User: What chemical problem does this site on Blc, an outer membrane lipoprotein from Rhodanobacteraceae, pose for a 64-residue minibinder?

Advisor: Aromatic and aliphatic side chains lie among charged and polar ones, across a helix, strands and loops. A binder has to cover the greasy parts without burying polar groups that then lack partners. Every structure and binding outcome here is a computational prediction, not a measurement.

User: The target sequence is: MRGKRAMTWSLPLPATLSASVALSVTTPTVMKAVPQLDIARFAGRWHEIARLPSPLQRLTDRDIRLDIEPLEADHYRLRRTCVGTDGSERVQDIQARRRYPVEEPGQFQRSAAPAWAQWLPSTWKDLWVVAADRHYQWLMLGEPHLRELWLLAREPQMERQVLEALKSTARGLGYDLAPLIVSGQLRSFQMV

The starting binder, our first template, is: MIEEMERELREYLRRNGIRKRPRSERLLKSESGNLLLEVRFDDGSKVLVIKTKYGIFIFEFPKR

Here is the predicted structure of the unmutated complex.
């Protein structure tokens, strides 16, 4: 697939979200998770603003929230809550873990399989934290095959300009955003 | 407040070795009270400096 030689981004600790064009102009960009992750700040409630289609979610799901709860031994409960078209609330628990928390602190695996099936490696899928801002106000989750992407925020609303910045970052990583679903509420900055 | 955002931008540019010349700036405000300072540079690139209740955040966009 198309390599984004012009796009390499990094988050210095805990840092402004940025993409560095000059650093990657001559080499292919390799998808990487964040080199550092503050679990206490990563935890808590996130609201989904946008995503690529996922088998975990319906196109009609609204008011999507992800609650990240650290458990023991680098295991995590990801509790997804949403509202369907009939107005009913649905809750799904997703397990996550880090296999290499020292070496790859942003690389998780997730499983939505029942507990009795989770011993099978094939029930676990990559889930990487690919970007987070210094204040953990926005979060970008993805995986190295560029098939899944979630753009999350602490509030269910996001300014369109912020979303466009996050989309620009994701395109730099090589994502095709044509099928992007905007599930959050958008607002705009106006001239002062 | 704009002074704070401009100070943060200058520090960001210095830390990252960015020596571009600003061509234009504009200030925008959202209904939530967040502020955005858009700075365009002479090479066609831009940055957005965003002030929220959580702090100041900077996004870079590559040149066009």
């Amino acid at each position: 697939m198309r390599g984004k030689r012009a796009m390499t981004w990094s988050l210095p600790l805990p840092a402004t979200l940025s993409a560095s064009v000059a650093l990657s102009v001559t080499t292919p960009t390799v998808m990487k998770a964040v080199p550092q992750l503050d679990i206490a700040r990563f935890a808590g409630r996130w609201h989904e603003i946008a995503r690529l289609p996922s088998p975990l979610q319906r196109l009609t799901d609204r008011d999507i929230r992800l609650d990240i709860e650290p458990l023991e031994a680098d295991h995590y409960r990801l509790r997804r809550t949403c509202v369907g078209t009939d107005g009913s609330e649905r809750v799904q628990d997703i397990q996550a873990r880090r296999r290499y928390p020292v070496e790859e602190p942003g690389q998780f695996q997730r499983s939505a399989a029942p507990a009795w099936a989770q011993w099978l490696p094939s029930t676990w899928k990559d889930l990487w934290v690919v970007a987070a801002d210094r204040h953990y106000q926005w979060l970008m989750l993805g995986e190295p095959h560029l098939r899944e992407l979630w753009l999350l925020a602490r509030e269910p609303q996001m300014e369109r300009q912020v979303l466009e910045a996050l989309k620009s970052t994701a395109r730099g990583l090589g994502y095709d955003l044509a099928p992007l679903i905007v599930s959050g509420q958008l607002r705009s900055f106006q001239m002062v | 407040m704009i002074e704070e955002m401009e100070r943060e931008l200058r520090e960001y540019l210095r830390r990252n070795g960015i020596r571009k010349r600003p061509r234009s700036e504009r200030l925008l405000k959202s209904e939530s009270g967040n502020l955005l300072l858009e700075v365009r540079f002479d090479d066609g690139s831009k940055v957005l400096v965003i002030k929220t209740k959580y702090g100041i955040f900077i996004f870079e966009f590559p040149k066009r």

Is a candidate with binder Lys29 to Asn and Phe59 to Ile predicted to improve on it?

Advisor: No, it is a predicted step backward, with no reliable placement on the target. In the template, Lys29 in strand 1 pairs its backbone with target Gln190, while Phe59 in strand 4 rests against target Trp138, Val162 and Ala165. Either replacement could be responsible.

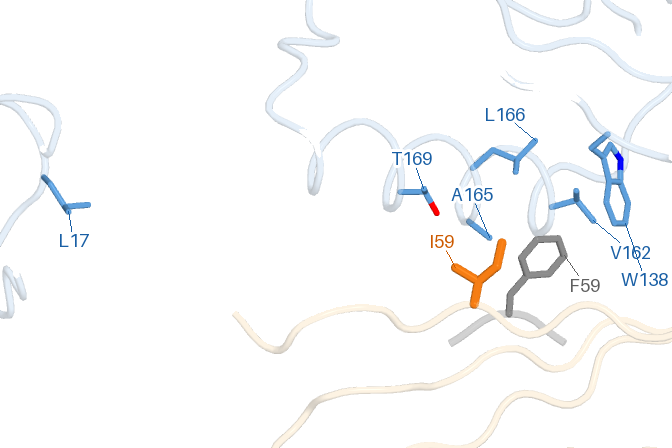
Phe59 to Ile near target Trp138, Val162 and Ala165, with the old side chain gray, the new one orange and target residues blue. Only one of the repeated predictions is pictured each time, with dashes for its possible hydrogen bonds; the text follows the consensus of the predictions, so the two can differ.

User: What is the expected outcome of Glu31 to Asp?

Advisor: Probably unchanged binding. This loop glutamate only grazes target Ser188, and the shorter aspartate makes no lasting contact. The binder moves, but there seems little to lose here. The template stays.

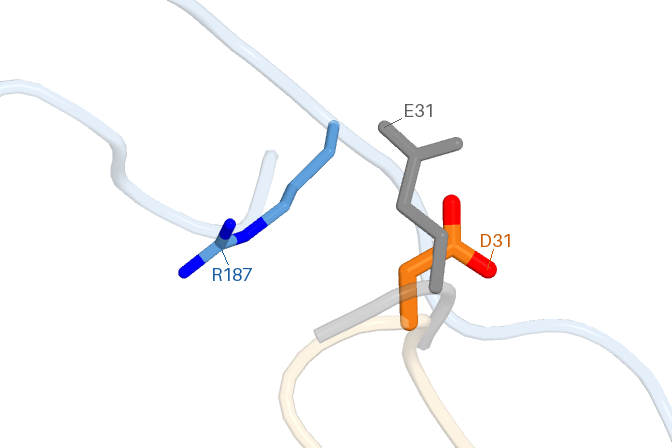
Glu31 to Asp beside target Arg187.

User: Ser30 to Tyr with Asn34 to His would impair recognition. True?

Advisor: True, by prediction, and the candidate finds no dependable fit. Ser30 in strand 1 and Asn34 in strand 2 both hydrogen-bond to target Glu159 and touch target Phe189. Two rings may crowd a space suited to small polar groups, though their effects cannot be separated.

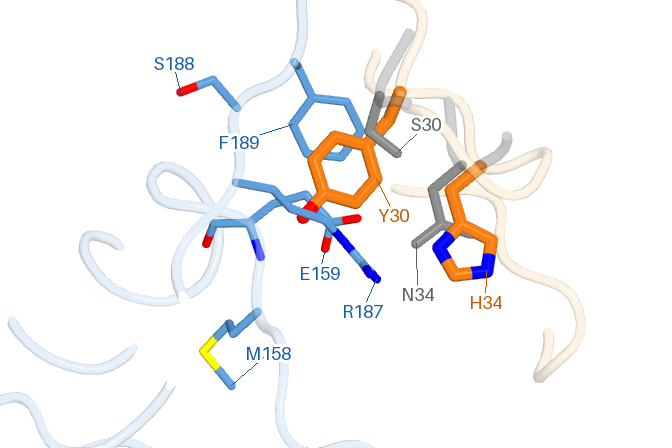
Ser30 to Tyr and Asn34 to His, overlaid on the template's pose near target Glu159 and Phe189.

User: Does Phe59 to Tyr compromise binding relative to the template?

Advisor: Yes, it is predicted to, and the binder's position becomes uncertain. The only addition is a hydroxyl. Among target Trp138, Val162 and Ala165, it plausibly lacks room or a hydrogen-bond partner.

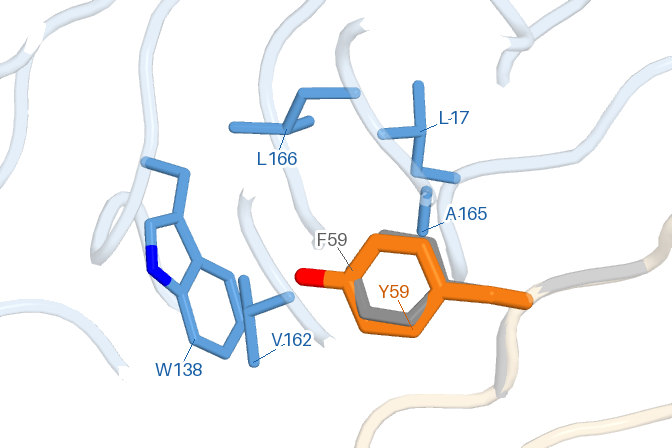
Phe59 to Tyr, overlaid on the template's pose near target Trp138, Val162 and Ala165.

User: Predict the consequence of Leu28 to Phe for target engagement.

Advisor: Probably weaker engagement, with no trustworthy binding mode. Leu28 lies against target Phe189, Gln190 and Met191, between two strand 1 residues that pair with the target's backbone. Phenylalanine is also hydrophobic, but its larger, rigid ring may disturb that close fit.

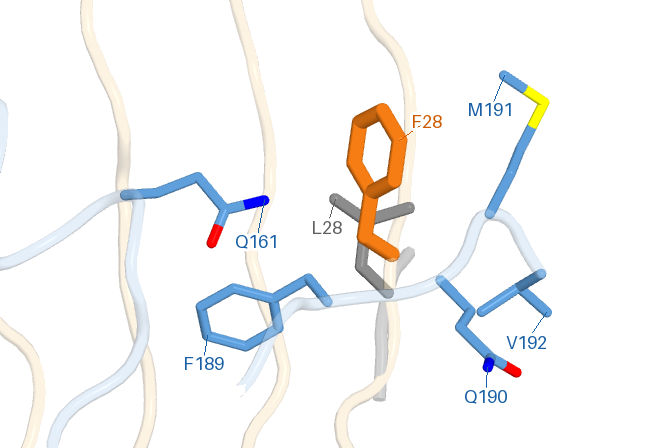
Leu28 to Phe beside target Phe189, Gln190 and Met191.

User: Is Tyr54 to Glu predicted to be an improvement?

Advisor: No, the prediction is worse and gives no clear placement. This loop tyrosine leans on target Gln137, and its backbone hydrogen-bonds to target His135. Glutamate could in principle keep that bond, so the likelier costs are the lost ring and a negative charge near target Glu155.

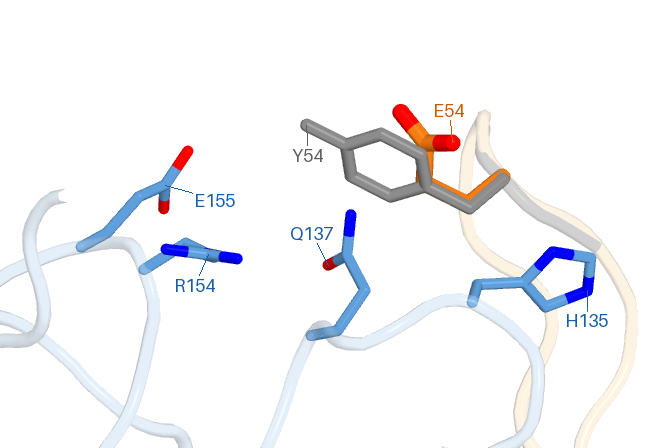
Tyr54 to Glu near target His135, Gln137 and Glu155.

User: What binding outcome is expected from Phe59 to Ser?

Advisor: Probably diminished binding, again without a settled arrangement. Serine is too small to cover target Trp138, Val162 and Ala165. Together with the tyrosine result, this suggests that the patch needs a large, wholly nonpolar partner. The starting binder remains the template.

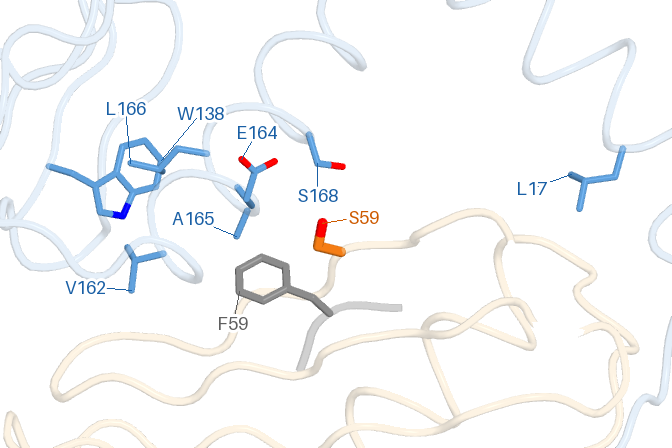
Phe59 to Ser facing target Trp138, Val162 and Ala165.

User: Phe57 to Asn would impair recognition. True?

Advisor: Not true; predicted recognition improves greatly. In strand 4, Phe57 lies against target Asp133, His135, Gln137 and Trp138, a mostly polar group. Asparagine still touches Asp133 and Trp138 and adds a hydrogen bond to Asp133, plausibly giving that carboxylate a partner the ring could not supply.

The binder also resettles: its Asn34 draws against target Glu159, and its Phe59 trades target Val162 for Trp9. This candidate becomes the template.

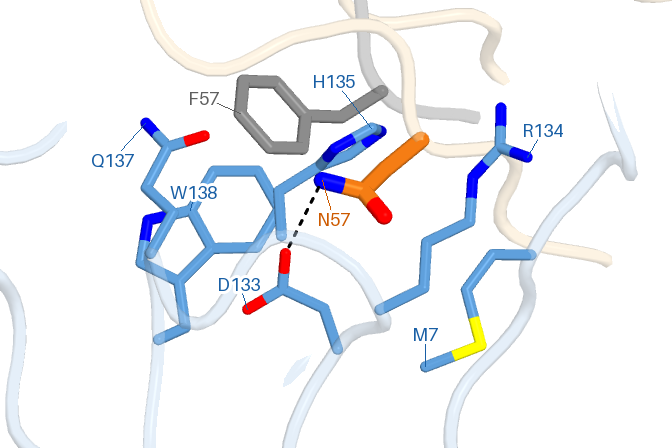
Phe57 to Asn among target Asp133, His135, Gln137 and Trp138.

User: Does Ile58 to Asn compromise binding?

Advisor: No, it is predicted to match the template, which stays. Ile58 in strand 4 just brushes target Ala6 and Thr8, and asparagine holds no consistent contact. The binder shifts and its Phe59 leaves target Trp9, so these contacts appear dispensable.

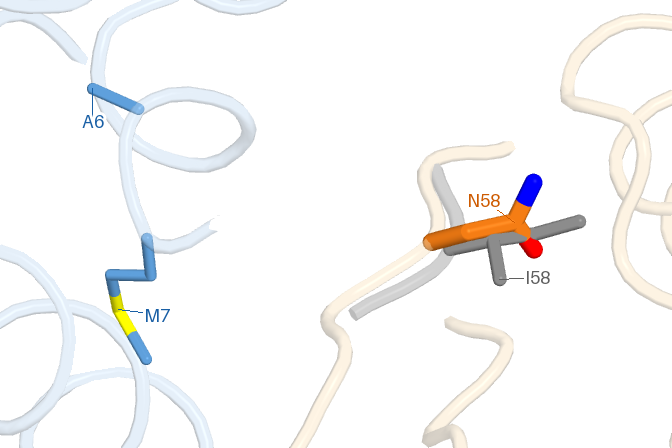
Ile58 to Asn near target Ala6 and Met7.

User: What does Phe61 to Leu predict for engagement?

Advisor: Probably stronger engagement. In the current template, Phe61 in strand 4 sits against target Ala165, and leucine does the same. The binder repositions, with its Phe59 losing target Trp9. The smaller side chain may fit the target helix more easily, but the contacts do not explain the gain. Leu61 joins Asn57 in the template.

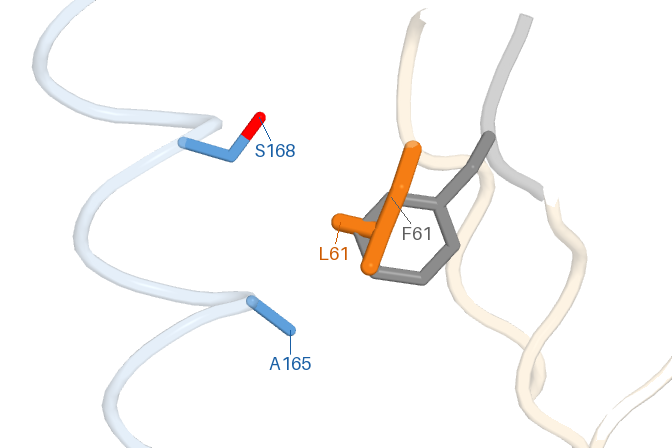
Phe61 to Leu beside target Ala165 and Ser168.

User: Is Arg19 to Lys a predicted improvement?

Advisor: No, the two are predicted to be roughly equal. The replacement keeps the positive charge in a loop where neither side chain engages the target persistently. It is not carried forward.

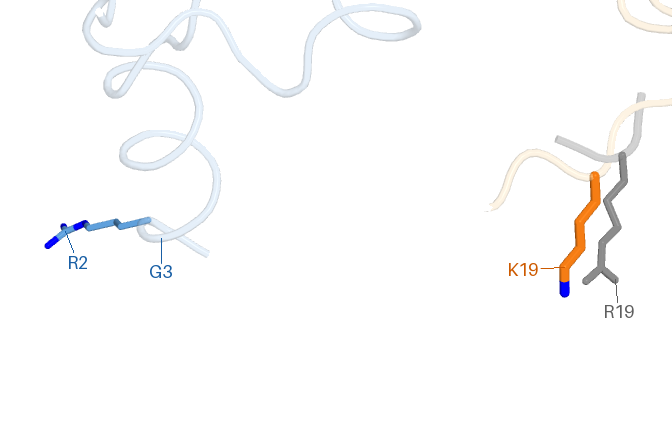
Arg19 to Lys with target Arg2 and Gly3.

User: What is the expected outcome of Leu48 to Tyr with Glu60 to Phe?

Advisor: Probably improved binding. Leu48 in strand 3 hardly reaches target Gln161 and Ala165, whereas tyrosine lies against Gln161 and Glu164 and hydrogen-bonds to Glu164. In strand 4, Glu60 has no regular contact, and phenylalanine only skims target Leu11 and Ser168.

As the binder adjusts, its Lys46 gains a salt bridge to target Glu164, and its Leu61 meets Glu164 and Ser168. Tyrosine makes the more visible contacts, but the credit belongs to the pair, and both enter the template.

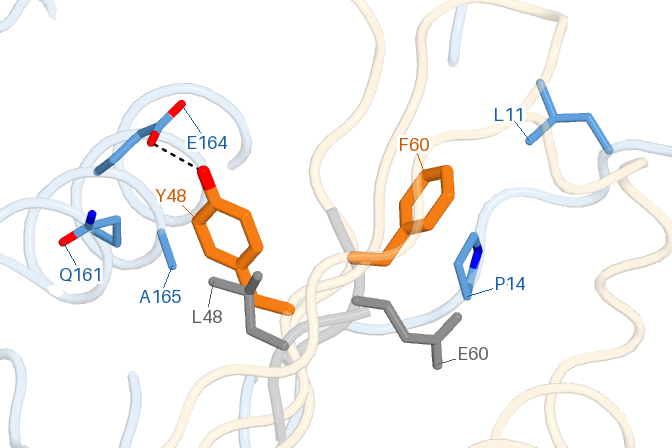
Leu48 to Tyr and Glu60 to Phe near target Leu11, Gln161 and Glu164.

User: Tyr48 to Arg would impair recognition. True?

Advisor: True, and the predicted loss is large. Arginine stays against target Gln161, hydrogen-bonds to its backbone and forms a salt bridge with Glu164. However, binder Lys46 loses its own bridge to Glu164, Asn57 leaves target Trp138, and Leu27 loses its backbone bond to target Val192. Arginine may compete with Lys46, making one attractive contact at the expense of several. Tyr48 stays.

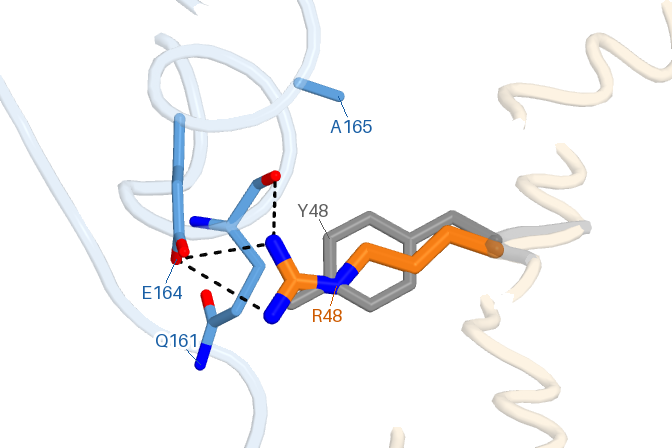
Tyr48 to Arg beside target Gln161 and Glu164.

User: Does Lys46 to Arg compromise binding?

Advisor: Yes, according to the prediction. Both side chains reach from strand 3 to form a salt bridge with target Glu164, so the contacts do not explain the decline. The binder does move, perhaps to accommodate the broader guanidinium group. The template keeps lysine.

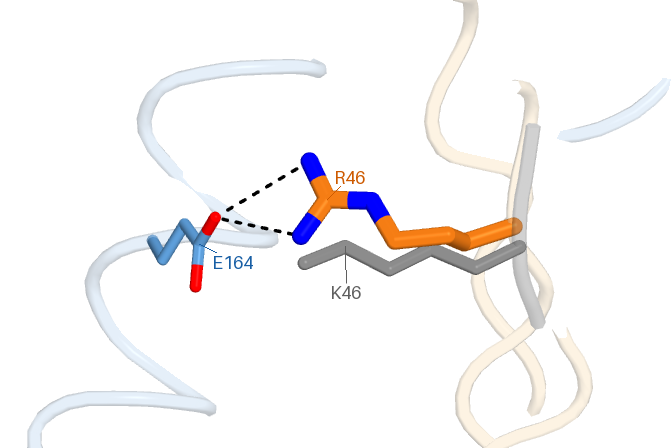
Lys46 to Arg facing target Glu164.

User: Predict the consequence of Glu8 to Asn with Leu36 to Arg.

Advisor: Probably much weaker engagement, with no credible placement. Glu8 in helix 1 forms a salt bridge with target Arg134, which neutral asparagine cannot make. Leu36 in strand 2 nestles against target Gln161 and Phe189, where arginine might bury a charge. Either or both could matter.

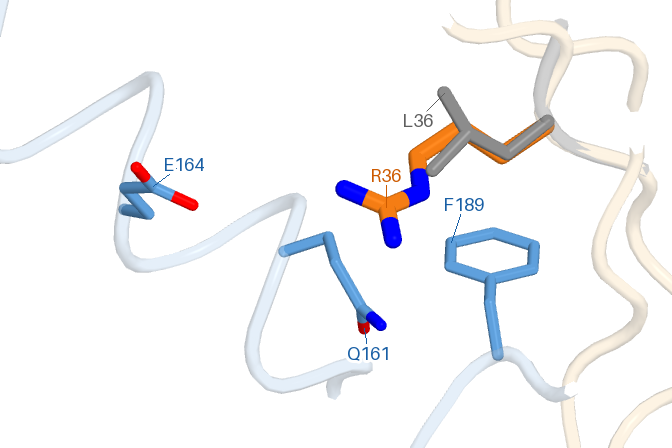
Leu36 to Arg, overlaid on the template's pose near target Gln161, Glu164 and Phe189.

User: Is Pro22 to Ile with Tyr48 to Arg predicted to improve on the template?

Advisor: No, it is a large predicted step backward. Loop position 22 stays clear of lasting contact either way. Arg48 again bonds to target Gln161 and Glu164, and binder Lys46 again loses its salt bridge. In the altered pose, binder Asn57 gains a hydrogen bond to target Gln137 but no longer nestles against Asp133 and Trp138. Arg48 alone does similar harm, so it is the likely cause.

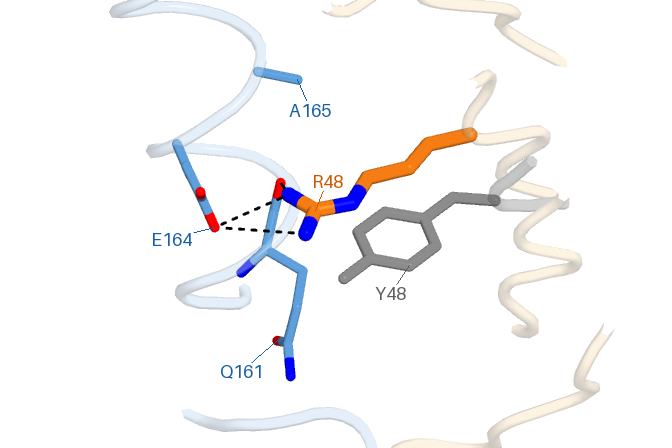
Tyr48 to Arg near target Gln161, Glu164 and Ala165.

User: What is the expected outcome of Arg21 to Val?

Advisor: Probably unchanged binding. Neither residue keeps hold of the target from this loop, which may be why losing the charge matters little despite some movement of the binder. The template stands.

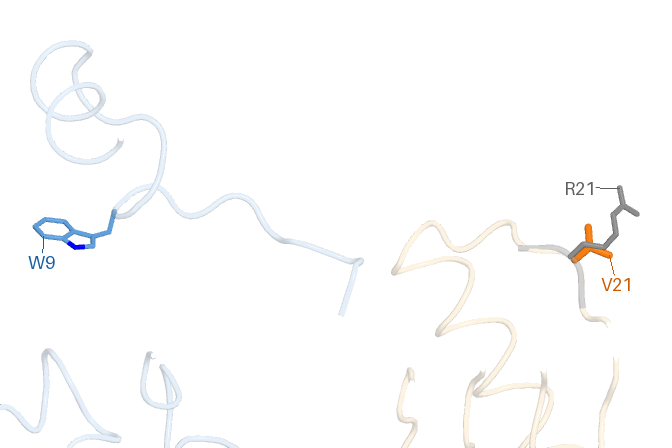
Arg21 to Val with target Trp9.

User: Which design is best overall?

Advisor: The one carrying Phe57 to Asn, Phe61 to Leu, Leu48 to Tyr and Glu60 to Phe. It is predicted to bind far better than the start, with a confidently modelled interface.

Its sequence is: MIEEMERELREYLRRNGIRKRPRSERLLKSESGNLLLEVRFDDGSKVYVIKTKYGINIFFLPKR

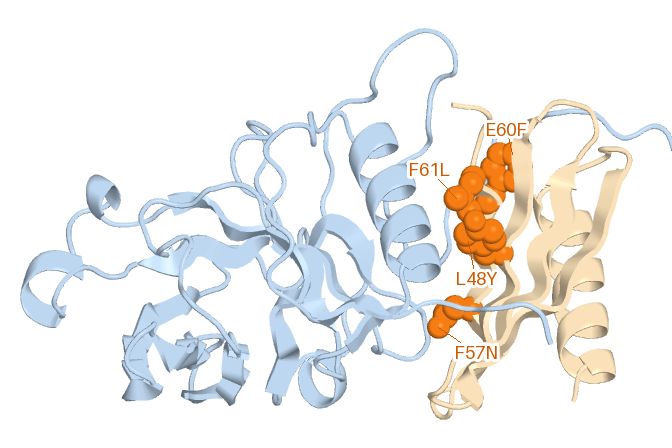
The final complex, with the target pale blue, the binder pale orange and side chains that differ from the start as orange spheres.

User: What does this target want from a binder?

Advisor: The predictions favor a strand whose backbone, at binder positions 27 and 29, pairs with target Val192 and Gln190. Binder Leu28 and Leu36 cover target Phe189, while small polar residues at 30, 32 and 34 hydrogen-bond to target Glu159.

Around target Trp138, they favor phenylalanine at binder position 59 on the nonpolar side and asparagine at 57 toward Asp133. Along the target helix, they favor leucine at 61, with lysine at 46 and tyrosine at 48 sharing Glu164, the tyrosine having arrived together with Phe60. At the edges, binder Tyr54 lies against target Gln137, and binder Glu8 and Lys53 pair with target Arg134 and Glu155.

The predictions argue against a larger ring at 28, glutamate at 54, tyrosine or serine at 59, and arginine at 46 or 48. Rings at 30 and 34 and arginine at 36 are suspect, though seen only in combinations. Positions 19, 21, 31 and 58 tolerate the replacements tried. A new polar contact seems to help only when the surrounding fit survives it.